Mutating a minibinder against a Streptomyces AfsR/SARP regulator

A tryptophan near the end of the target's chain stood out at this site, its broad ring adjoining a helical surface of leucines, alanines and arginines. The target was an AfsR/SARP family transcriptional regulator from an unclassified Streptomyces, possibly a single domain of it, and the binder had 71 residues. All structures and outcomes here were predicted by computation at the interface, not measured.

Target sequence: MPLAQPATPARTATPARLHFSVLGPVTGEAGGRPLALGPLKQRLVLAVLLSRANTAVPVDLLIDTLWPEEPPRTARKNLQVYVCTLRTLLGREEGPDRLVHSAAGYLLRVAEPELDLLRFRALARAGRAAADGGALAPAARLLRQALDLWQGP

Starting binder: QEDIIDFLIHFDFHENKDPFVKFFKEDPKAFFDFKRLFKDLDFDKMDPKDLEQVVKFLFFLIEFFEEEFKQ

Modelled complex:
Amino acid sequence: MPLAQPATPARTATPARLHFSVLGPVTGEAGGRPLALGPLKQRLVLAVLLSRANTAVPVDLLIDTLWPEEPPRTARKNLQVYVCTLRTLLGREEGPDRLVHSAAGYLLRVAEPELDLLRFRALARAGRAAADGGALAPAARLLRQALDLWQGP
Amino acid sequence: QEDIIDFLIHFDFHENKDPFVKFFKEDPKAFFDFKRLFKDLDFDKMDPKDLEQVVKFLFFLIEFFEEEFKQ
């Protein structure tokens, strides 16, 4: 019964893990501790990268999102600063590089357990598969779980 | 008792989609009220035809919120 302590607390196989939420307020955690995500535009960069997780987001799309009407002349430099700050916040030394820059834009690597959006999509796909297989009660439960991830506008 | 289930199984997706989208856009609090309708349902006790309609409604909600997220 006691799950009190692992035999090797200093050697746990689960170092500080990242968890992000975008199906409501944009939040992040490292090892259960809230991340200070910074000012509004920096949080917006993170939100866009998470909404298109594991897919390169073109720099022009990020600029249009951050400054929808009139970007400053320094928009690319400002974006680079936001990305640099996010990289530092996400802690490159604690895992593989998560925030990658290429000719196609910026890409944020996240695993399914790390992002509510990816968990939502996985639950929705599982619900569809169960419904297609005729298992309607399991399908309904999976879809309810997916909807429970939404925290509001 | 069965009022919530009756609503879900008689929901006409053809006639209610556009007004339903508009309603949730105008009152985001209604989303949380709607989520509570599903919390207490016991899907294992439902007639299969009723359950099929409930599953269709749940898919409608999932598509609705995914589309709103893309906005």

The binder met the target with its third and fourth helices and the loop between them. Mutations were always in the binder, and each mutant was made from, and compared with, the best design so far.

The first mutant, Glu52→Ser with Leu58→Arg, was predicted to be very harmful, and gave no reliable pose. In the fourth helix, Glu52 had only grazed the target's Leu136, while Leu58 had rested on Ala140 and Leu143. A long, charged arginine probably suited that nonpolar patch poorly.

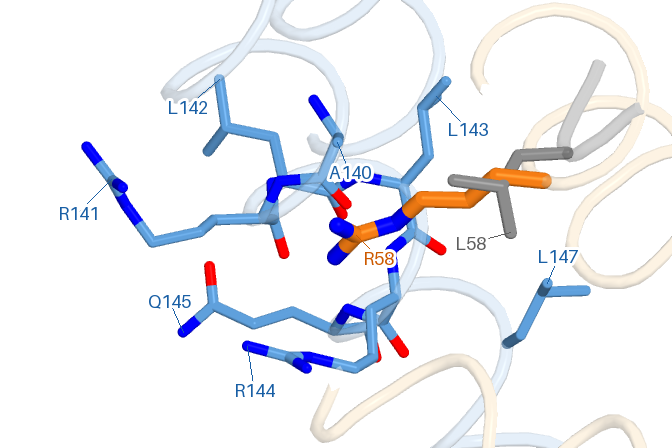
Leu58→Arg, overlaid on the earlier design's pose near the target's Ala140 and Leu143, with the old side chain gray, the new one orange and target residues blue. Here and below, any dashes link polar atoms that lie close in one sampled model; only those that persist from model to model count as bonds in the text.

Leu51→Pro with Phe69→Ala greatly reduced predicted binding, leaving the binder without a dependable placement. Leu51 had covered the target's Leu136 and Ala137; at the far end of the same helix, Phe69 had nestled among Val22, Leu23, Ser51, Leu117 and Trp150. Proline can distort a helix and alanine would leave that pocket largely empty, so either could have been responsible.

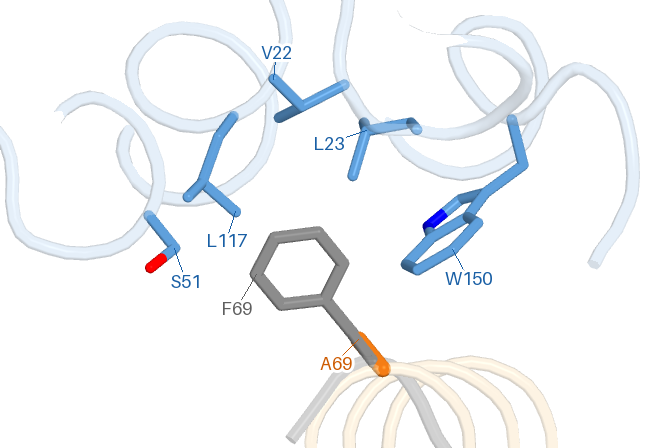
Phe69→Ala beside the target's Val22, Leu23, Ser51, Leu117 and Trp150.

Val55→Ile with Leu61→Phe was predicted to be harmless, but was not kept. Ile55 still lay against the target's Leu136 and Ala140, and Phe61 against Leu147, although the binder's Glu66 lost its salt bridge to Arg121. Both positions seemed to accept a larger hydrophobic side chain without profiting from it.

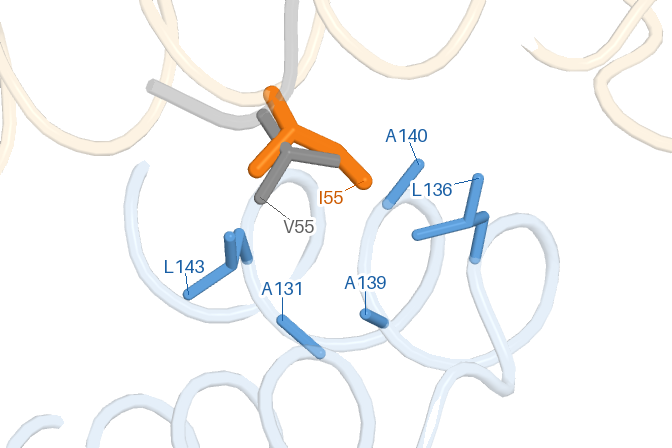
Val55→Ile near the target's Leu136, Ala140 and Leu143.

Phe32→Tyr with Phe65→Met improved predicted binding and became the best design so far. In the third helix, Phe32 had touched the target's Gln151 and Gly152. Tyrosine lay along Trp150, Gly152 and Pro153 and hydrogen-bonded to the Gly152 backbone, a plausible benefit of adding a hydroxyl to the ring. Met65 retained the contact with Trp150 but gave up Leu147. Either mutation may have contributed.

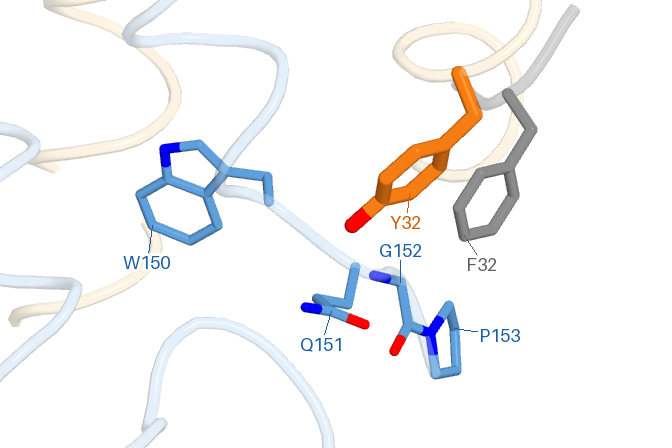
Phe32→Tyr beside the target's Trp150, Gln151, Gly152 and Pro153.

Phe43→Met with Leu51→Glu was far inferior by the score. From the binder's loop, Phe43 had spread over the target's Ala137, Ala140, Arg141 and Arg144, whereas methionine reached only Ala140. Glu51 kept Leu136 but lost Ala137. Small alanines and the carbon stems of arginines offer a good bed for a flat ring, and the pair probably uncovered it while bringing a charge beside Leu136.

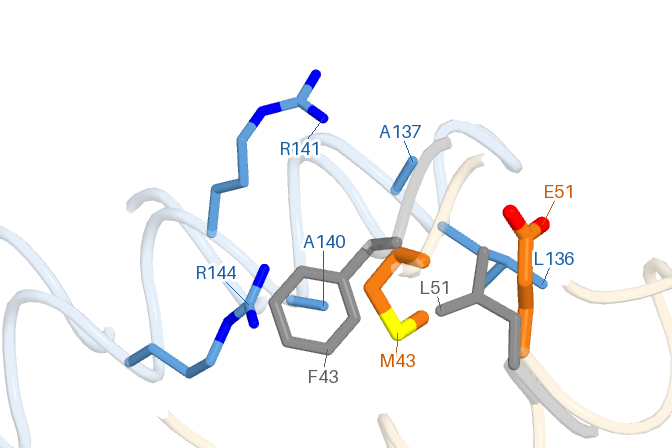
Phe43→Met and Leu51→Glu with the target's Leu136, Ala137, Ala140, Arg141 and Arg144.

With Phe43→Leu and Leu51→Gln, predicted binding was reduced. Leu43 held the target's Ala137 and Ala140 but missed the arginines, and Gln51 touched only Leu136. Better alanine coverage and the absence of a charge might explain why the loss was smaller than in the previous mutant.

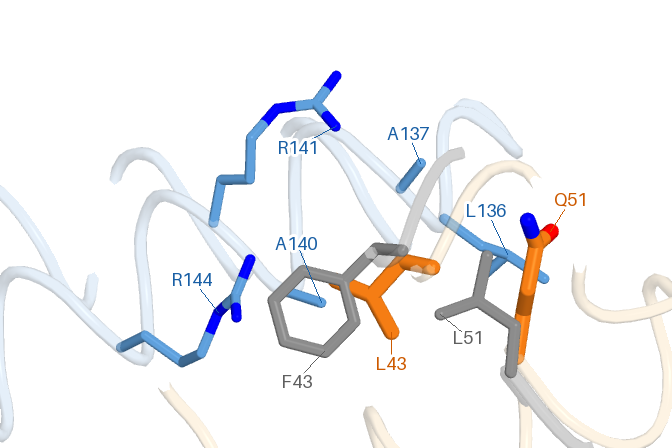
Phe43→Leu and Leu51→Gln with the target's Leu136, Ala137, Ala140, Arg141 and Arg144.

Leu61→Ile with Met65→Gln was predicted to be harmful. The residues still met the target's Leu147 and Trp150, respectively, but the binder's Lys35 lost a hydrogen bond to the Leu147 backbone. A polar amide may have been a poorer partner than methionine for the tryptophan ring.

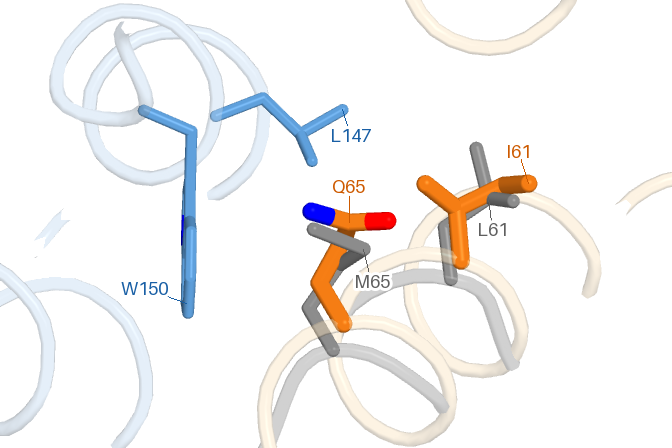
Leu61→Ile and Met65→Gln beside the target's Leu147 and Trp150.

Glu66→Met with Phe69→Met left predicted binding essentially unchanged, and was not adopted. Position 66 traded its salt bridge with the target's Arg121 for packing against Phe120. Met69 kept Leu117 and Trp150 but let go of Val22, Leu23 and Ser51. Either the lost interactions mattered little, or the new packing offset them.

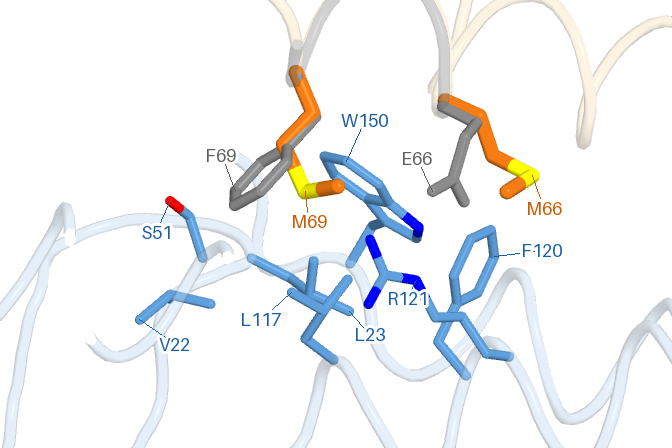
Glu66→Met and Phe69→Met near the target's Leu117, Phe120, Arg121 and Trp150.

Ile62→Trp with Phe69→Gln was predicted to be harmless, though no advance, so it was set aside. Ile62 had sat on the target's Phe120 and Leu147; tryptophan covered Phe120, Arg121 and Ala124 and hydrogen-bonded to the Phe120 backbone. Gln69 retained only Leu117 and Trp150. The larger ring at 62 may have compensated for the emptier pocket.

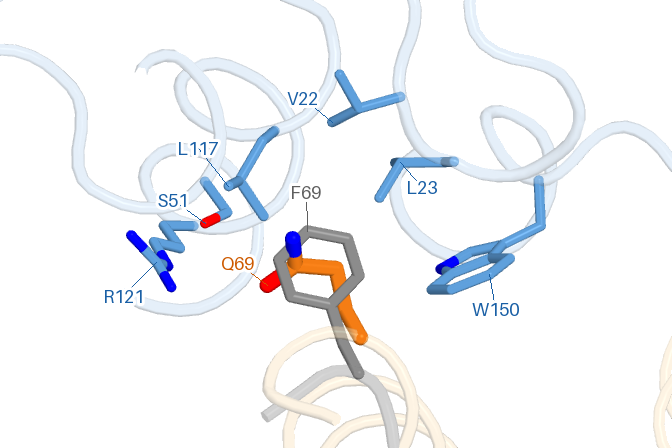
Phe69→Gln near the target's Val22, Leu23, Ser51, Leu117 and Trp150.

Leu61→Val with Met65→Arg proved inferior by the score. Contacts with the target's Leu147 and Trp150 persisted, while the binder's Lys35 again lost its bond to Leu147. As with isoleucine and glutamine, the cost could have come from polarity at 65 or from a residue at 61 that branches near the backbone, which helices accommodate less readily.

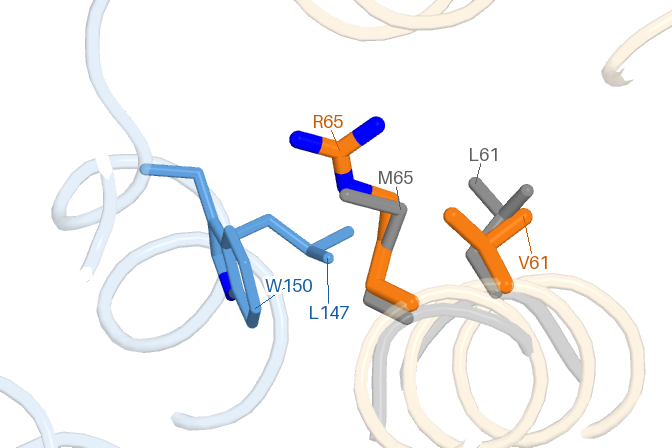
Leu61→Val and Met65→Arg beside the target's Leu147 and Trp150.

Predicted binding was sharply reduced by Leu51→Asn with Glu66→Tyr. Tyr66 replaced the salt bridge with a hydrogen bond to the target's Arg121, and leaned on both it and Phe120. The short, polar Asn51, however, scarcely reached Leu136 and Ala137. Since an earlier mutant had tolerated losing Glu66, position 51 was the likelier cause.

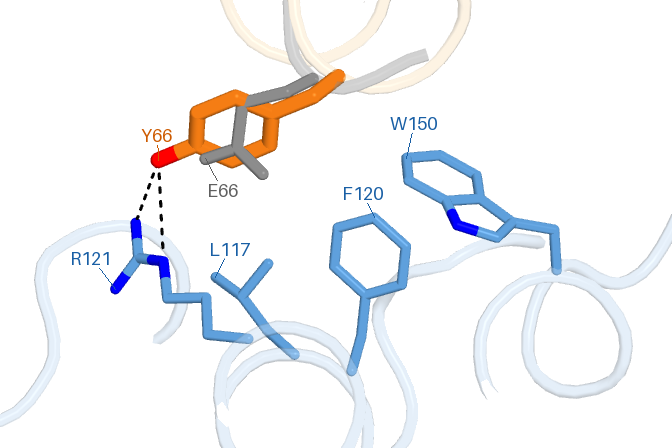
Glu66→Tyr near the target's Leu117, Phe120, Arg121 and Trp150.

Glu52→Phe with Leu61→Phe was predicted to be harmful. Phe52 made fuller contact with the target's Leu136 than glutamate had, and Phe61 stayed on Leu147, but the binder's Tyr32 lost its packing against Trp150 and Gly152. Phe61 had been tolerated in an earlier design, so the added bulk at 52 perhaps shifted the binder.

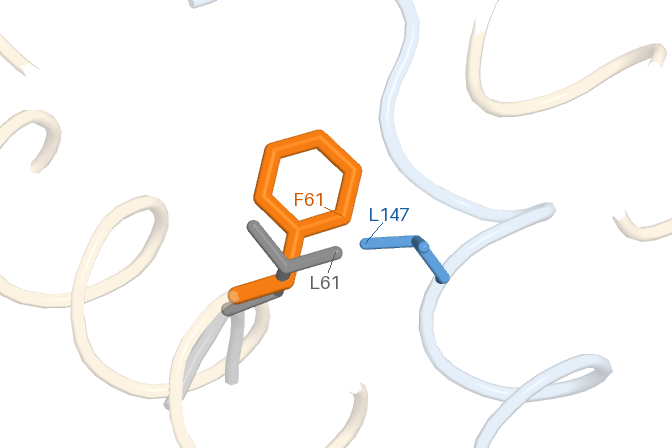
Leu61→Phe beside the target's Leu147.

Val55→Pro with Glu66→Gln came out far inferior by the score. Val55 had fitted against the target's Leu136 and Ala140, whereas proline only brushed Leu136 and Leu143. Gln66 exchanged the Arg121 salt bridge for contact with Phe120, much as methionine had. Proline lacks the backbone hydrogen that a helix needs, and probably disturbed this one.

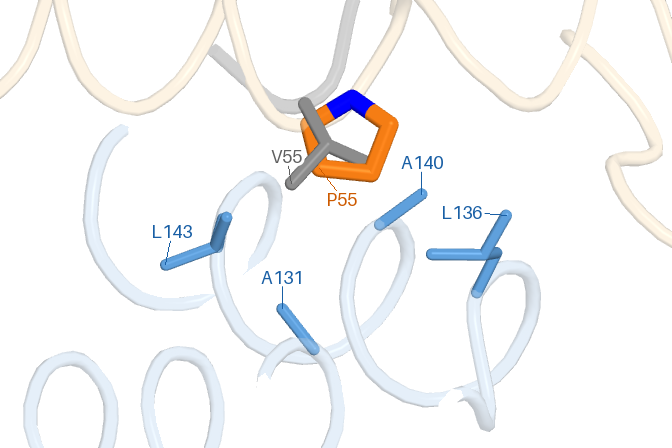
Val55→Pro near the target's Ala131, Leu136, Ala140 and Leu143.

Tyr32→Phe with Phe34→Asn reduced predicted binding. Phe32 lay along the target from Trp150 to Pro153 but could not hydrogen-bond to Gly152. That supported a role for the hydroxyl without isolating it: position 34 had no lasting target contact in either form, yet might have affected the binder's own fold.

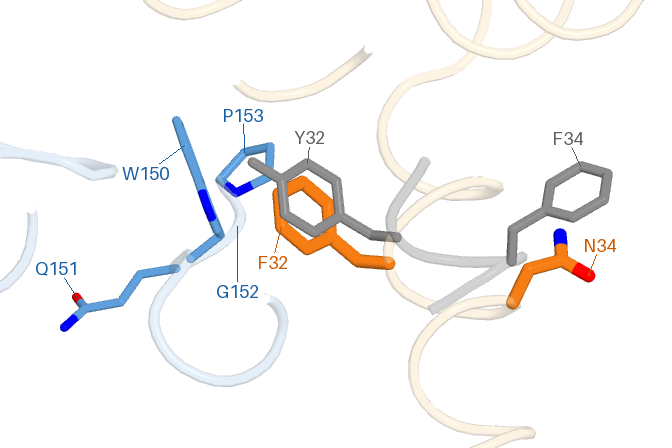
Tyr32→Phe and Phe34→Asn with the target's Trp150, Gln151, Gly152 and Pro153.

Lys39→Asn with Glu68→Leu was predicted to be helpful, and was carried forward as the best design so far. In the third helix, Asn39 kept the backbone hydrogen bond that lysine had made to the target's Arg144. Position 68, in the fourth, made no consistent target contact before or after. The binder's Glu52 and Glu66 gained packing on Leu136 and Phe120, while its Phe31 lost Leu147 and Trp150. These contacts did not clearly explain the gain, though removing a positive charge near Arg144 may have helped.

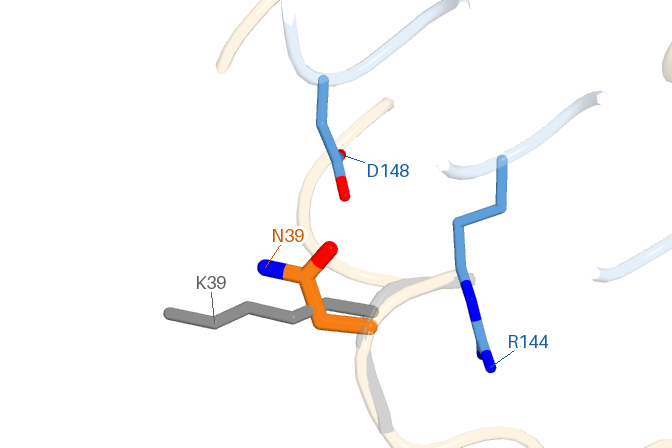
Lys39→Asn near the target's Arg144 and Asp148.

Leu58→Gln with Phe59→Leu was inferior by the score. Gln58 kept the target's Ala140 and Leu143, added Leu147 and hydrogen-bonded to the Ala140 backbone. Leu59 held Arg128 and Leu143 but lost Gly127 and Ala131, which the phenylalanine had covered. The new bond apparently could not offset a polar group on a hydrophobic patch, the missing ring, or both.

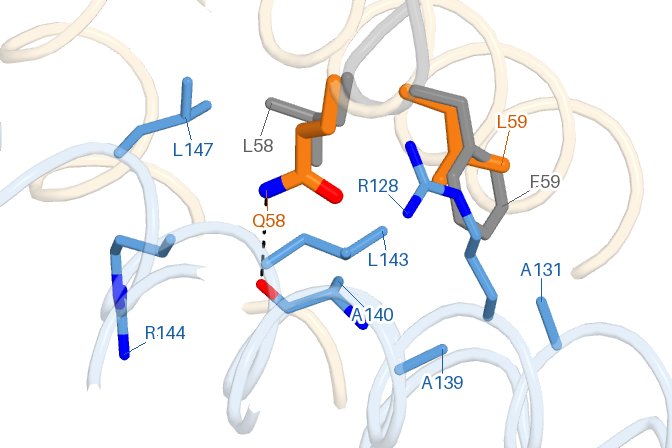
Leu58→Gln and Phe59→Leu near the target's Arg128, Ala131, Ala140, Leu143 and Leu147.

The best design overall carried Phe32→Tyr, Lys39→Asn, Phe65→Met and Glu68→Leu. It was far superior to the start by the score, and its interface was predicted with confidence.

Final binder: QEDIIDFLIHFDFHENKDPFVKFFKEDPKAFYDFKRLFNDLDFDKMDPKDLEQVVKFLFFLIEFMEELFKQ

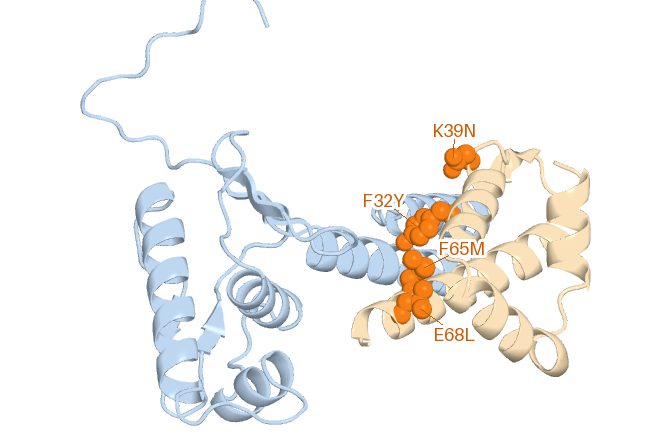
The final complex, with the target pale blue, the binder pale orange and side chains that differ from the start as orange spheres.

Because mutations came in pairs, preferences at single positions remained inferences. The predictions favored an unbroken fourth helix with a hydrophobic face: leucine at 51 against the target's Leu136 and Ala137, valine or isoleucine at 55, leucine at 58 over Ala140 and Leu143, and phenylalanine at 59 over Gly127 and Ala131. In the binder's loop, they favored Phe43 across the target's alanines and arginines, and the best design retained the Asp44 salt bridge to Arg141 and backbone hydrogen bonds to Arg144.

Around the target's Trp150 and Leu147, the predictions favored Tyr32 with its bond to Gly152, Leu61 and Met65. Asn39 and Leu68 were favored together, while positions 62, 66 and 69 allowed some substitution. The changes to avoid, by these predictions, were proline in the fourth helix, polar or charged side chains at 51, 58 and 65, and loss of the rings at 43 and 59.